# Shaping a minibinder for a BTB domain-containing protein

The target is a BTB domain-containing protein from the nematode Caenorhabditis nigoni, and the sequence used may cover just one domain.

Target sequence: MLYGESAIDDSTVEGILHIGDMYATPMVVRKCEEFLLEKSKKSAKKLLEMVARYNLENLKQKCMSEIKTVADIQAVLPSNVEDLDHQILAELFKKSISLH

The site is a mostly helical surface near this sequence's C-terminus. An 88-residue minibinder meets it with its first and third helices.

Starting binder: SLSPREKKLIKKLKRNIEVAKFNMKELLSKGLVKNPENKKEIEKSLKRLDEVEKTNNRELLAEVLKKTIPLLFYILKDIEERRKKKNN

The target offers hydrophobic side chains here, including Val70, Leu77, Val81, Leu89, Phe93 and Ile97, among polar ones such as Gln74, Glu82 and His86. All structures and binding effects described here are computed, not measured.

Each variant makes one or more replacements in the binder and is compared with the template, the best design so far.

## 1. What does R83S do near the end of helix 3?

R83S is predicted to leave binding about the same, so the template stays. The binder's Arg83 hydrogen-bonds to the backbone of target Leu99 and rests against His100, whereas serine only grazes His100. These contacts appear dispensable, as does binder Lys12's packing against target Asp83 and Leu84, which also goes.

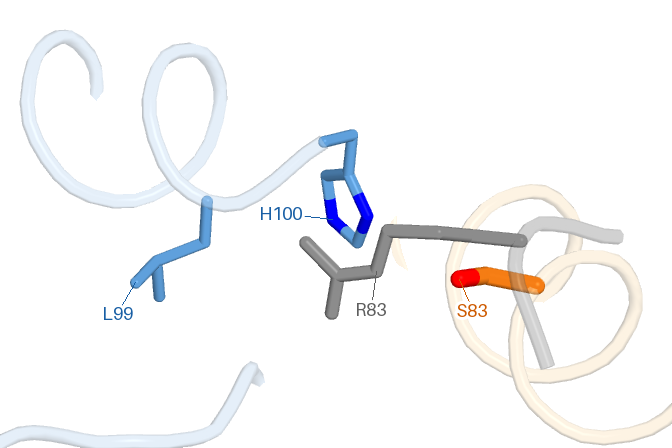
R83S is shown with the old side chain in gray, the new one in orange, and target Leu99 and His100 in blue. These views use one predicted model apiece and draw its polar contacts as dashes; some don't hold up in repeat predictions, and the text doesn't count them.

## 2. How does K12Y fare in helix 1?

The K12Y variant is predicted to bind worse and is set aside. Lysine hydrogen-bonds to the backbone of target Glu82 and lies against Asp83 and Leu84. A flexible, positive side chain plausibly suits this acidic stretch better than a bulky ring, but the variant cannot be placed reliably on the target.

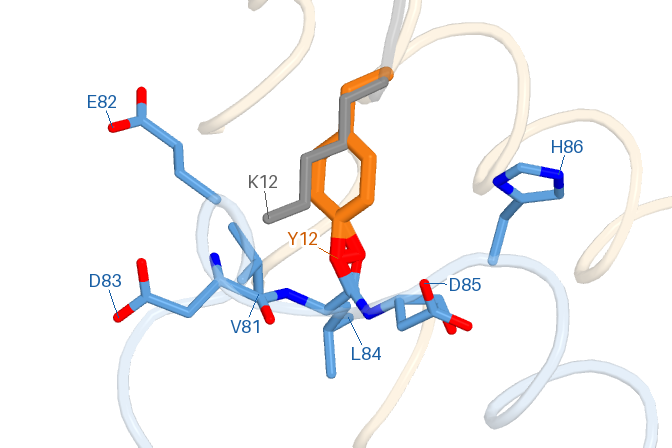
K12Y is shown beside the target stretch from Val81 to His86.

## 3. What follows from pairing L65I with F73S?

Together, L65I and F73S are expected to hurt binding greatly. In the template's third helix, Leu65 touches target Val81, while Phe73 covers target Ile73, Gln74 and Leu77. Serine would probably leave that largely hydrophobic patch uncovered, though the variant's placement is uncertain and neither replacement is tested alone.

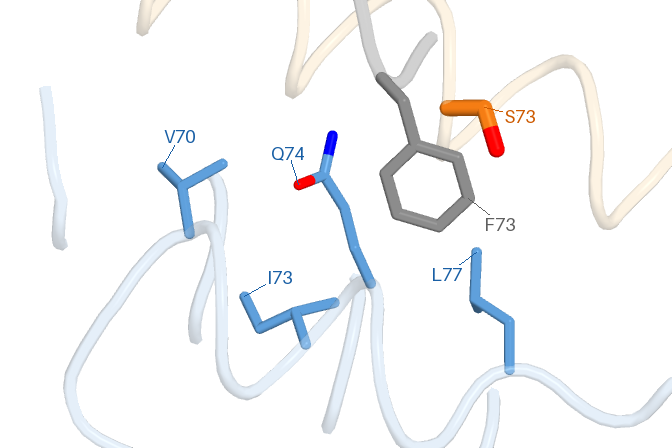
F73S is shown with target Val70, Ile73, Gln74 and Leu77.

## 4. What happens with K77R and R83L?

Predicted binding hardly changes with K77R and R83L, and neither is kept. Like lysine, arginine at binder position 77 lies against target Val70 and hydrogen-bonds to Gln74, suggesting that either long donor serves. The binder's Leu83 retains contact with target His100 but gives up the bond to Leu99, again at no apparent cost.

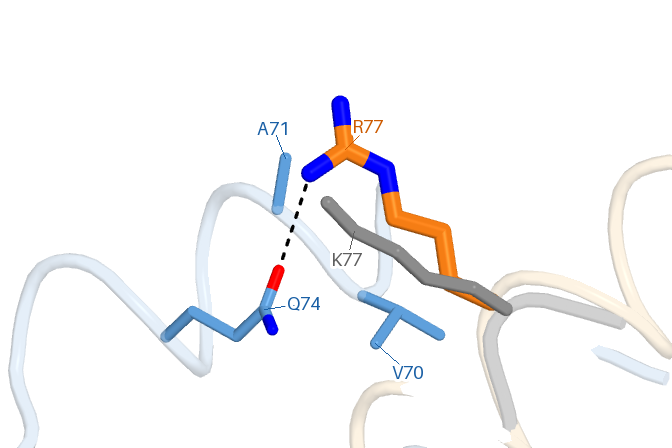
K77R appears beside target Val70, Ala71 and Gln74.

## 5. How does K77H compare with the template?

K77H is expected to hurt. Histidine only brushes target Val70 and loses the hydrogen bond that lysine makes to Gln74. Its ring can donate hydrogen bonds, but it is shorter, stiffer and usually neutral, so it probably lacks the reach needed here.

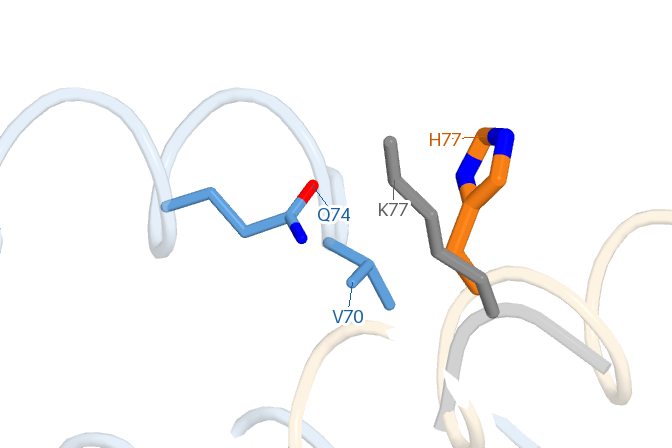
K77H is shown with target Val70 and Gln74.

## 6. What is the effect of L13N with L76N?

With L13N and L76N, the design is predicted to bind far worse. The template's Leu13 sits against target Val81 and Glu82, and its Leu76 against target Val70, Phe93 and Ser96. Polar amides are likely poor partners for these mostly nonpolar surfaces. No dependable binding arrangement emerges, and the two effects cannot be separated.

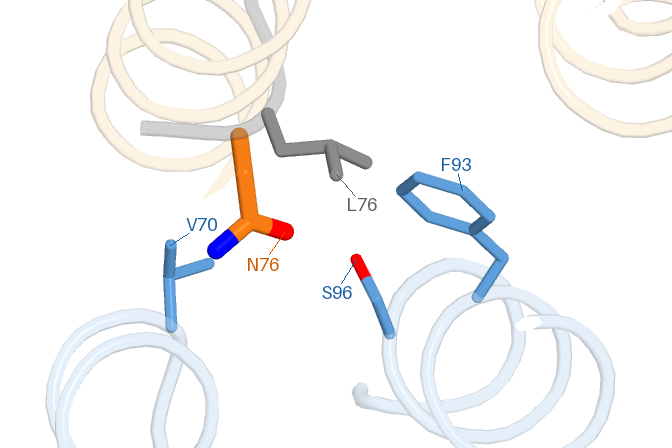
L76N is shown with target Val70, Phe93 and Ser96, with the variant laid onto the template's pose.

## 7. What do N23F and A62K do together?

N23F and A62K are expected to help, and this variant becomes the template. In helix 1, phenylalanine meets target Phe93 and Ile97 as asparagine does, but offers them a broad hydrophobic face. In helix 3, lysine forms a salt bridge with target Glu82, which alanine scarcely reaches.

Either replacement could explain the gain. It comes despite lost packing between binder Lys12 and target Asp83 and Leu84, and between binder Leu27 and target Ile97.

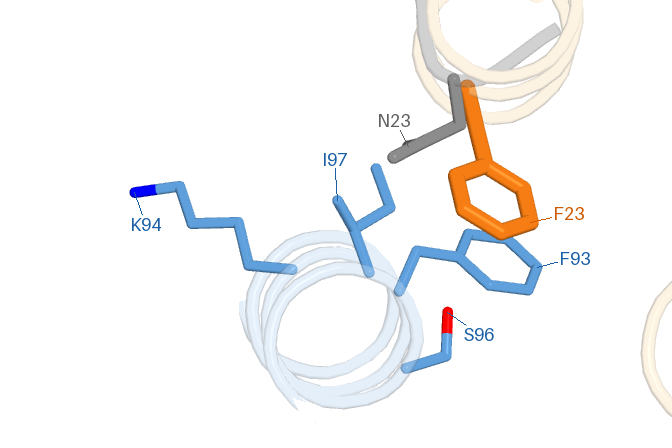
N23F is shown among target Phe93, Lys94, Ser96 and Ile97.

## 8. What does L76V do in helix 3?

Binding is predicted to be worse with L76V. Leucine spans target Val70, Phe93 and Ser96, while the shorter valine reaches only Ser96. The binder's Phe73 and Lys77 also lose their contacts with target Gln74. Hydrophobic character alone seems insufficient here without the length to bridge the patch.

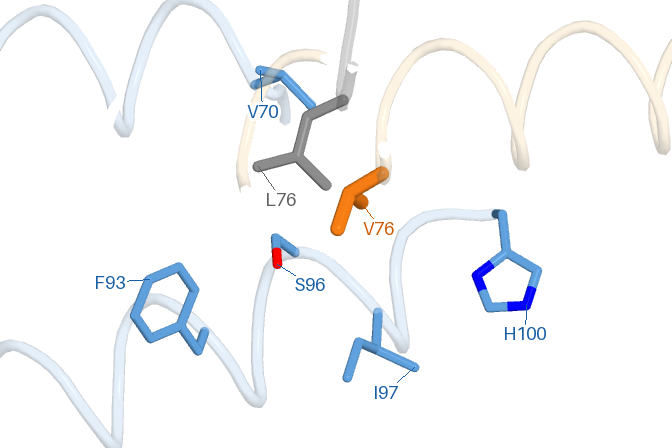
L76V appears with target Val70, Phe93, Ser96, Ile97 and His100.

## 9. How does K77T affect binding?

K77T is expected to hurt severely. Threonine loses the hydrogen bond to target Gln74 and most of the contact with Val70. The binder's Phe73 also comes away from both, and its Asn16 stops packing against target Leu84. Taken with arginine and histidine, this suggests that position 77 needs length, and perhaps positive charge.

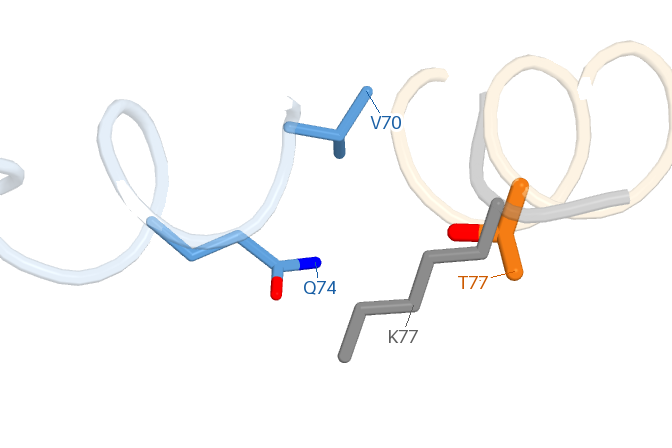
K77T is drawn beside target Val70 and Gln74.

## 10. What comes of N16G in helix 1?

The N16G variant is predicted to bind far worse. Asparagine hydrogen-bonds to the backbone of target Leu84 and nestles among Leu84, His86 and Leu89, while glycine makes only faint contact with the last two. Glycine may also loosen the helix. New packing by binder Lys12 against target Glu82 and Asp83 does not make up the difference.

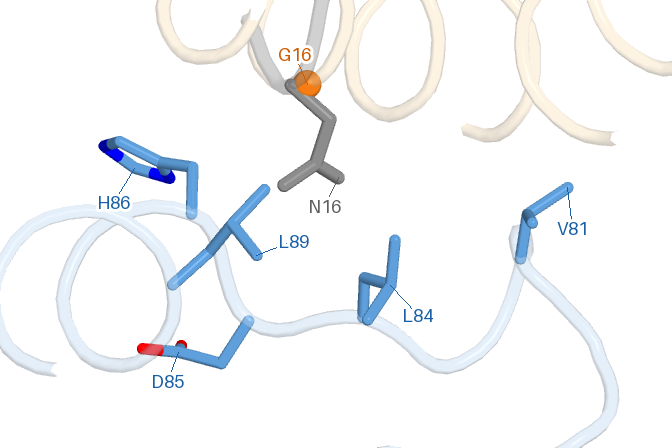
N16G is shown with target Val81, Leu84, Asp85, His86 and Leu89.

## 11. How do L32Y and L65V play out?

The pair L32Y and L65V is expected to hurt. In a binder loop, tyrosine just reaches target Ile97, where leucine has no lasting contact. Valine at binder position 65 still touches target Val81. Farther along, binder Phe73 and Lys77 lose target Val70, and the lysine's bond to Gln74 breaks. Helix 3 may sit differently, though either replacement could be responsible.

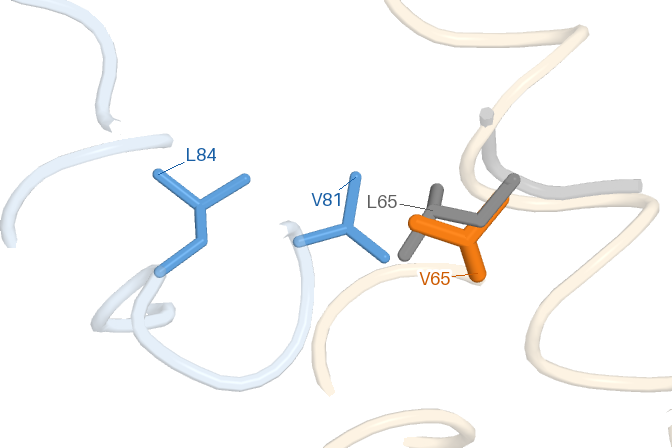
L65V is drawn with target Val81 and Leu84.

## 12. What results from L72Q, L76F and R83G?

Combining L72Q, L76F and R83G gives a design predicted to bind worse. The binder's Gln72 still meets target Phe93. Its Phe76 keeps leucine's partners and adds target Ile97 and a backbone hydrogen bond to His100, while its Gly83 loses His100.

Meanwhile, binder Lys77 lets go of target Val70 and Gln74. That loss, a polar group against an aromatic ring, or glycine in a helix could each outweigh the added contacts.

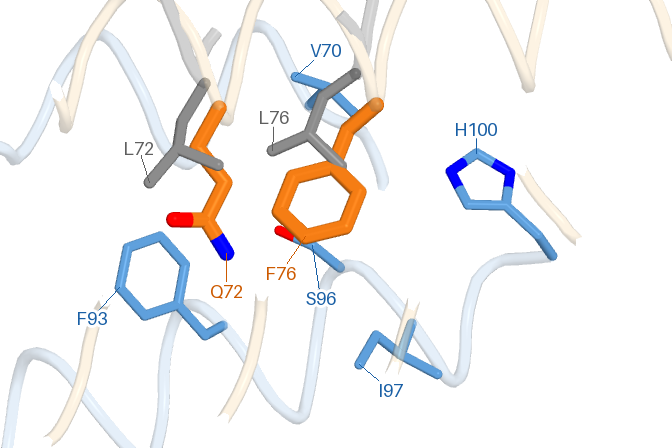
L76F and L72Q are shown with target Val70, Phe93, Ser96, Ile97 and His100.

## 13. Where do L9A and V19N leave the design?

L9A and V19N are expected to make little difference, so the template stands. Binder position 9 only skims target Glu82 with either side chain. At position 19, asparagine keeps valine's contacts with target Ala90 and Phe93, drops Leu89 and hydrogen-bonds to the backbone of His86. Binder Arg83 also gains a bond to the backbone of target His100. The new bonds may offset the lost packing.

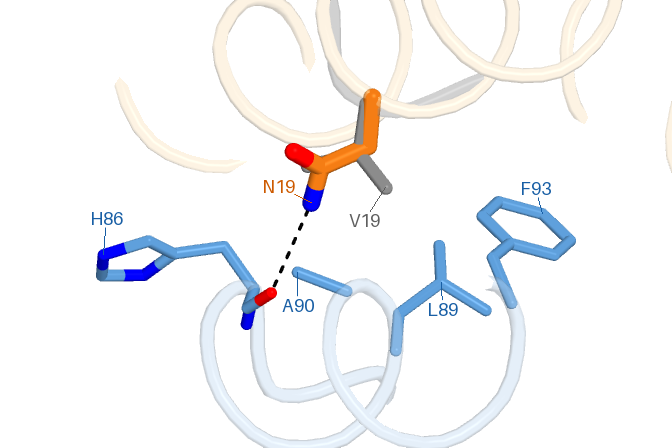
V19N appears among target His86, Leu89, Ala90 and Phe93.

## 14. What happens when R15Y joins F73N?

Far worse binding is predicted for R15Y with F73N. The template's Arg15 leans on target His86, and its Phe73 covers target Val70, Ile73, Gln74 and Leu77. The variant has no trustworthy pose to compare. As with serine, a polar residue at binder position 73 is a likely culprit, but both cases include a second replacement.

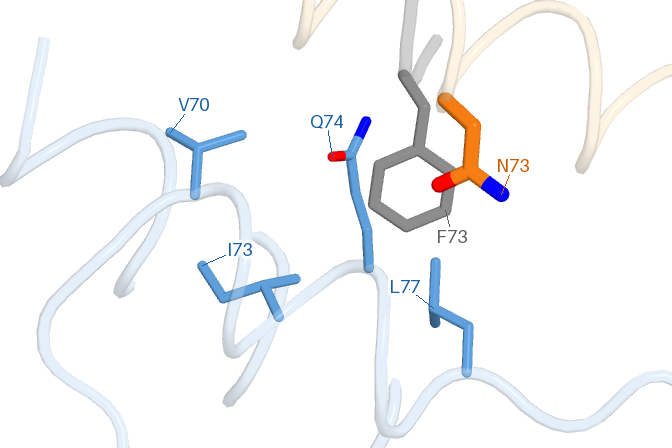
F73N is shown beside target Val70, Ile73, Gln74 and Leu77.

## 15. What difference does I79V make?

The I79V variant is predicted to bind better and takes over as the template. Isoleucine in helix 3 touches target His100, whereas the smaller valine has no persistent target contact. Elsewhere, binder Leu27 regains target Ile97. Trimming the side chain might let the helices settle differently, but the contacts do not clearly explain the gain.

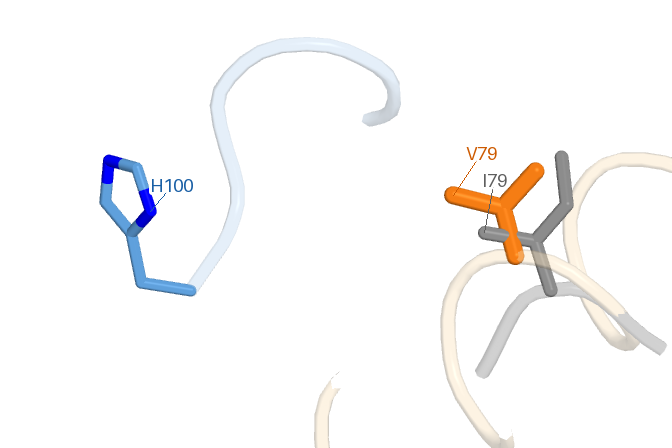
I79V is drawn with target His100.

## 16. How does the design respond to T68G?

T68G is expected to hurt and is not carried forward. Neither threonine nor glycine holds a contact with the target, but the neighbouring binder residue Ile69 loses its packing against target Phe93. Glycine's flexibility may unsettle the part of helix 3 that presents this side chain.

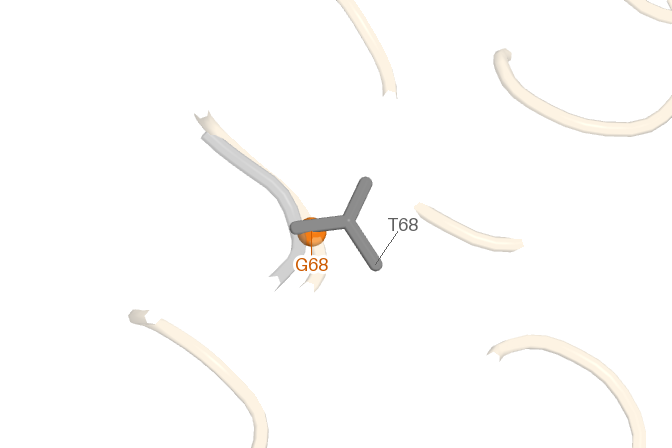
T68G is shown with no target residue close enough to be drawn.

## 17. What do F22S, F73L and K86A do in combination?

F22S, F73L and K86A are together expected to help, and all three enter the template. Binder positions 22 and 86 make no sustained target contact before or after. At position 73, leucine keeps target Gln74 and Leu77 but gives up phenylalanine's contacts with Val70, Ile73 and Phe93.

The surrounding packing shifts too. Binder Glu26 and Leu32 take over from Leu27 against target Ile97, binder Ile69 gains target Leu84, and binder Phe23 loses target Ala90 and Lys94. A smaller hydrophobic residue may permit a better overall fit, but no single replacement can be credited.

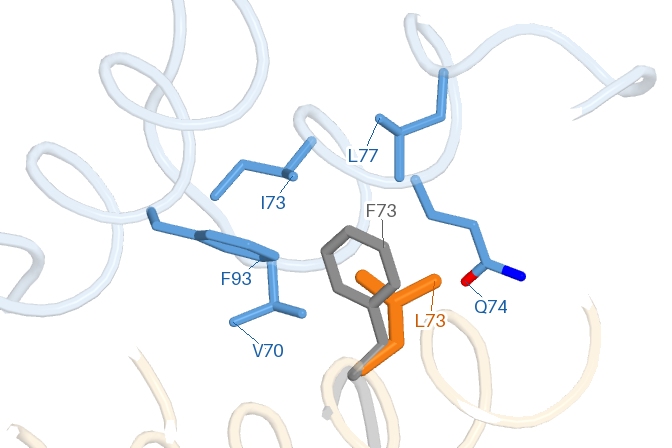
F73L appears with target Val70, Ile73, Gln74, Leu77 and Phe93.

## The resulting design

Variant 17 is the best overall and is predicted to bind far better than the starting design, with a confidently modelled interface. It carries F22S, N23F, A62K, F73L, I79V and K86A.

Final binder: SLSPREKKLIKKLKRNIEVAKSFMKELLSKGLVKNPENKKEIEKSLKRLDEVEKTNNRELLKEVLKKTIPLLLYILKDVEERRKKANN

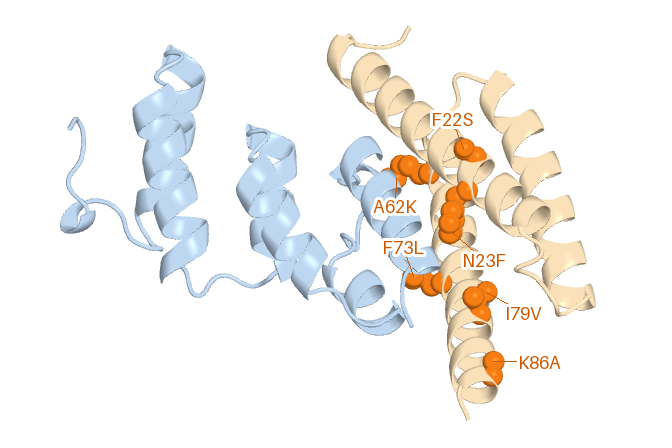
The whole final complex is shown with the target in pale blue, the binder in pale orange, and side chains that differ from the start as orange spheres.

## What this target wants from a binder

The predictions favor a hydrophobic face spread over two helices. Binder Leu13 and Leu65 cover target Val81, binder Phe23 and Leu72 meet target Phe93, and binder Leu76 spans target Val70 and Ser96, where valine seems too short. Position 73 appears to need a hydrophobic side chain against target Leu77, though not necessarily a ring.

Around that face, they favor well-placed polar groups: binder Lys12 and Asn16 bonding to the target's backbone, and lysine or arginine at position 77 reaching target Gln74. The best design also pairs its Arg58 and Lys62 with target Glu82. Binder position 83 tolerates serine or leucine, position 19 can apparently trade packing for a hydrogen bond, and position 79 does better with valine than isoleucine.

The predictions argue against glycine at binder positions 16 and 68, tyrosine at 12 and shorter side chains at 77. Small polar residues at 13, 73 and 76 also look unfavorable, although that evidence comes from combined replacements.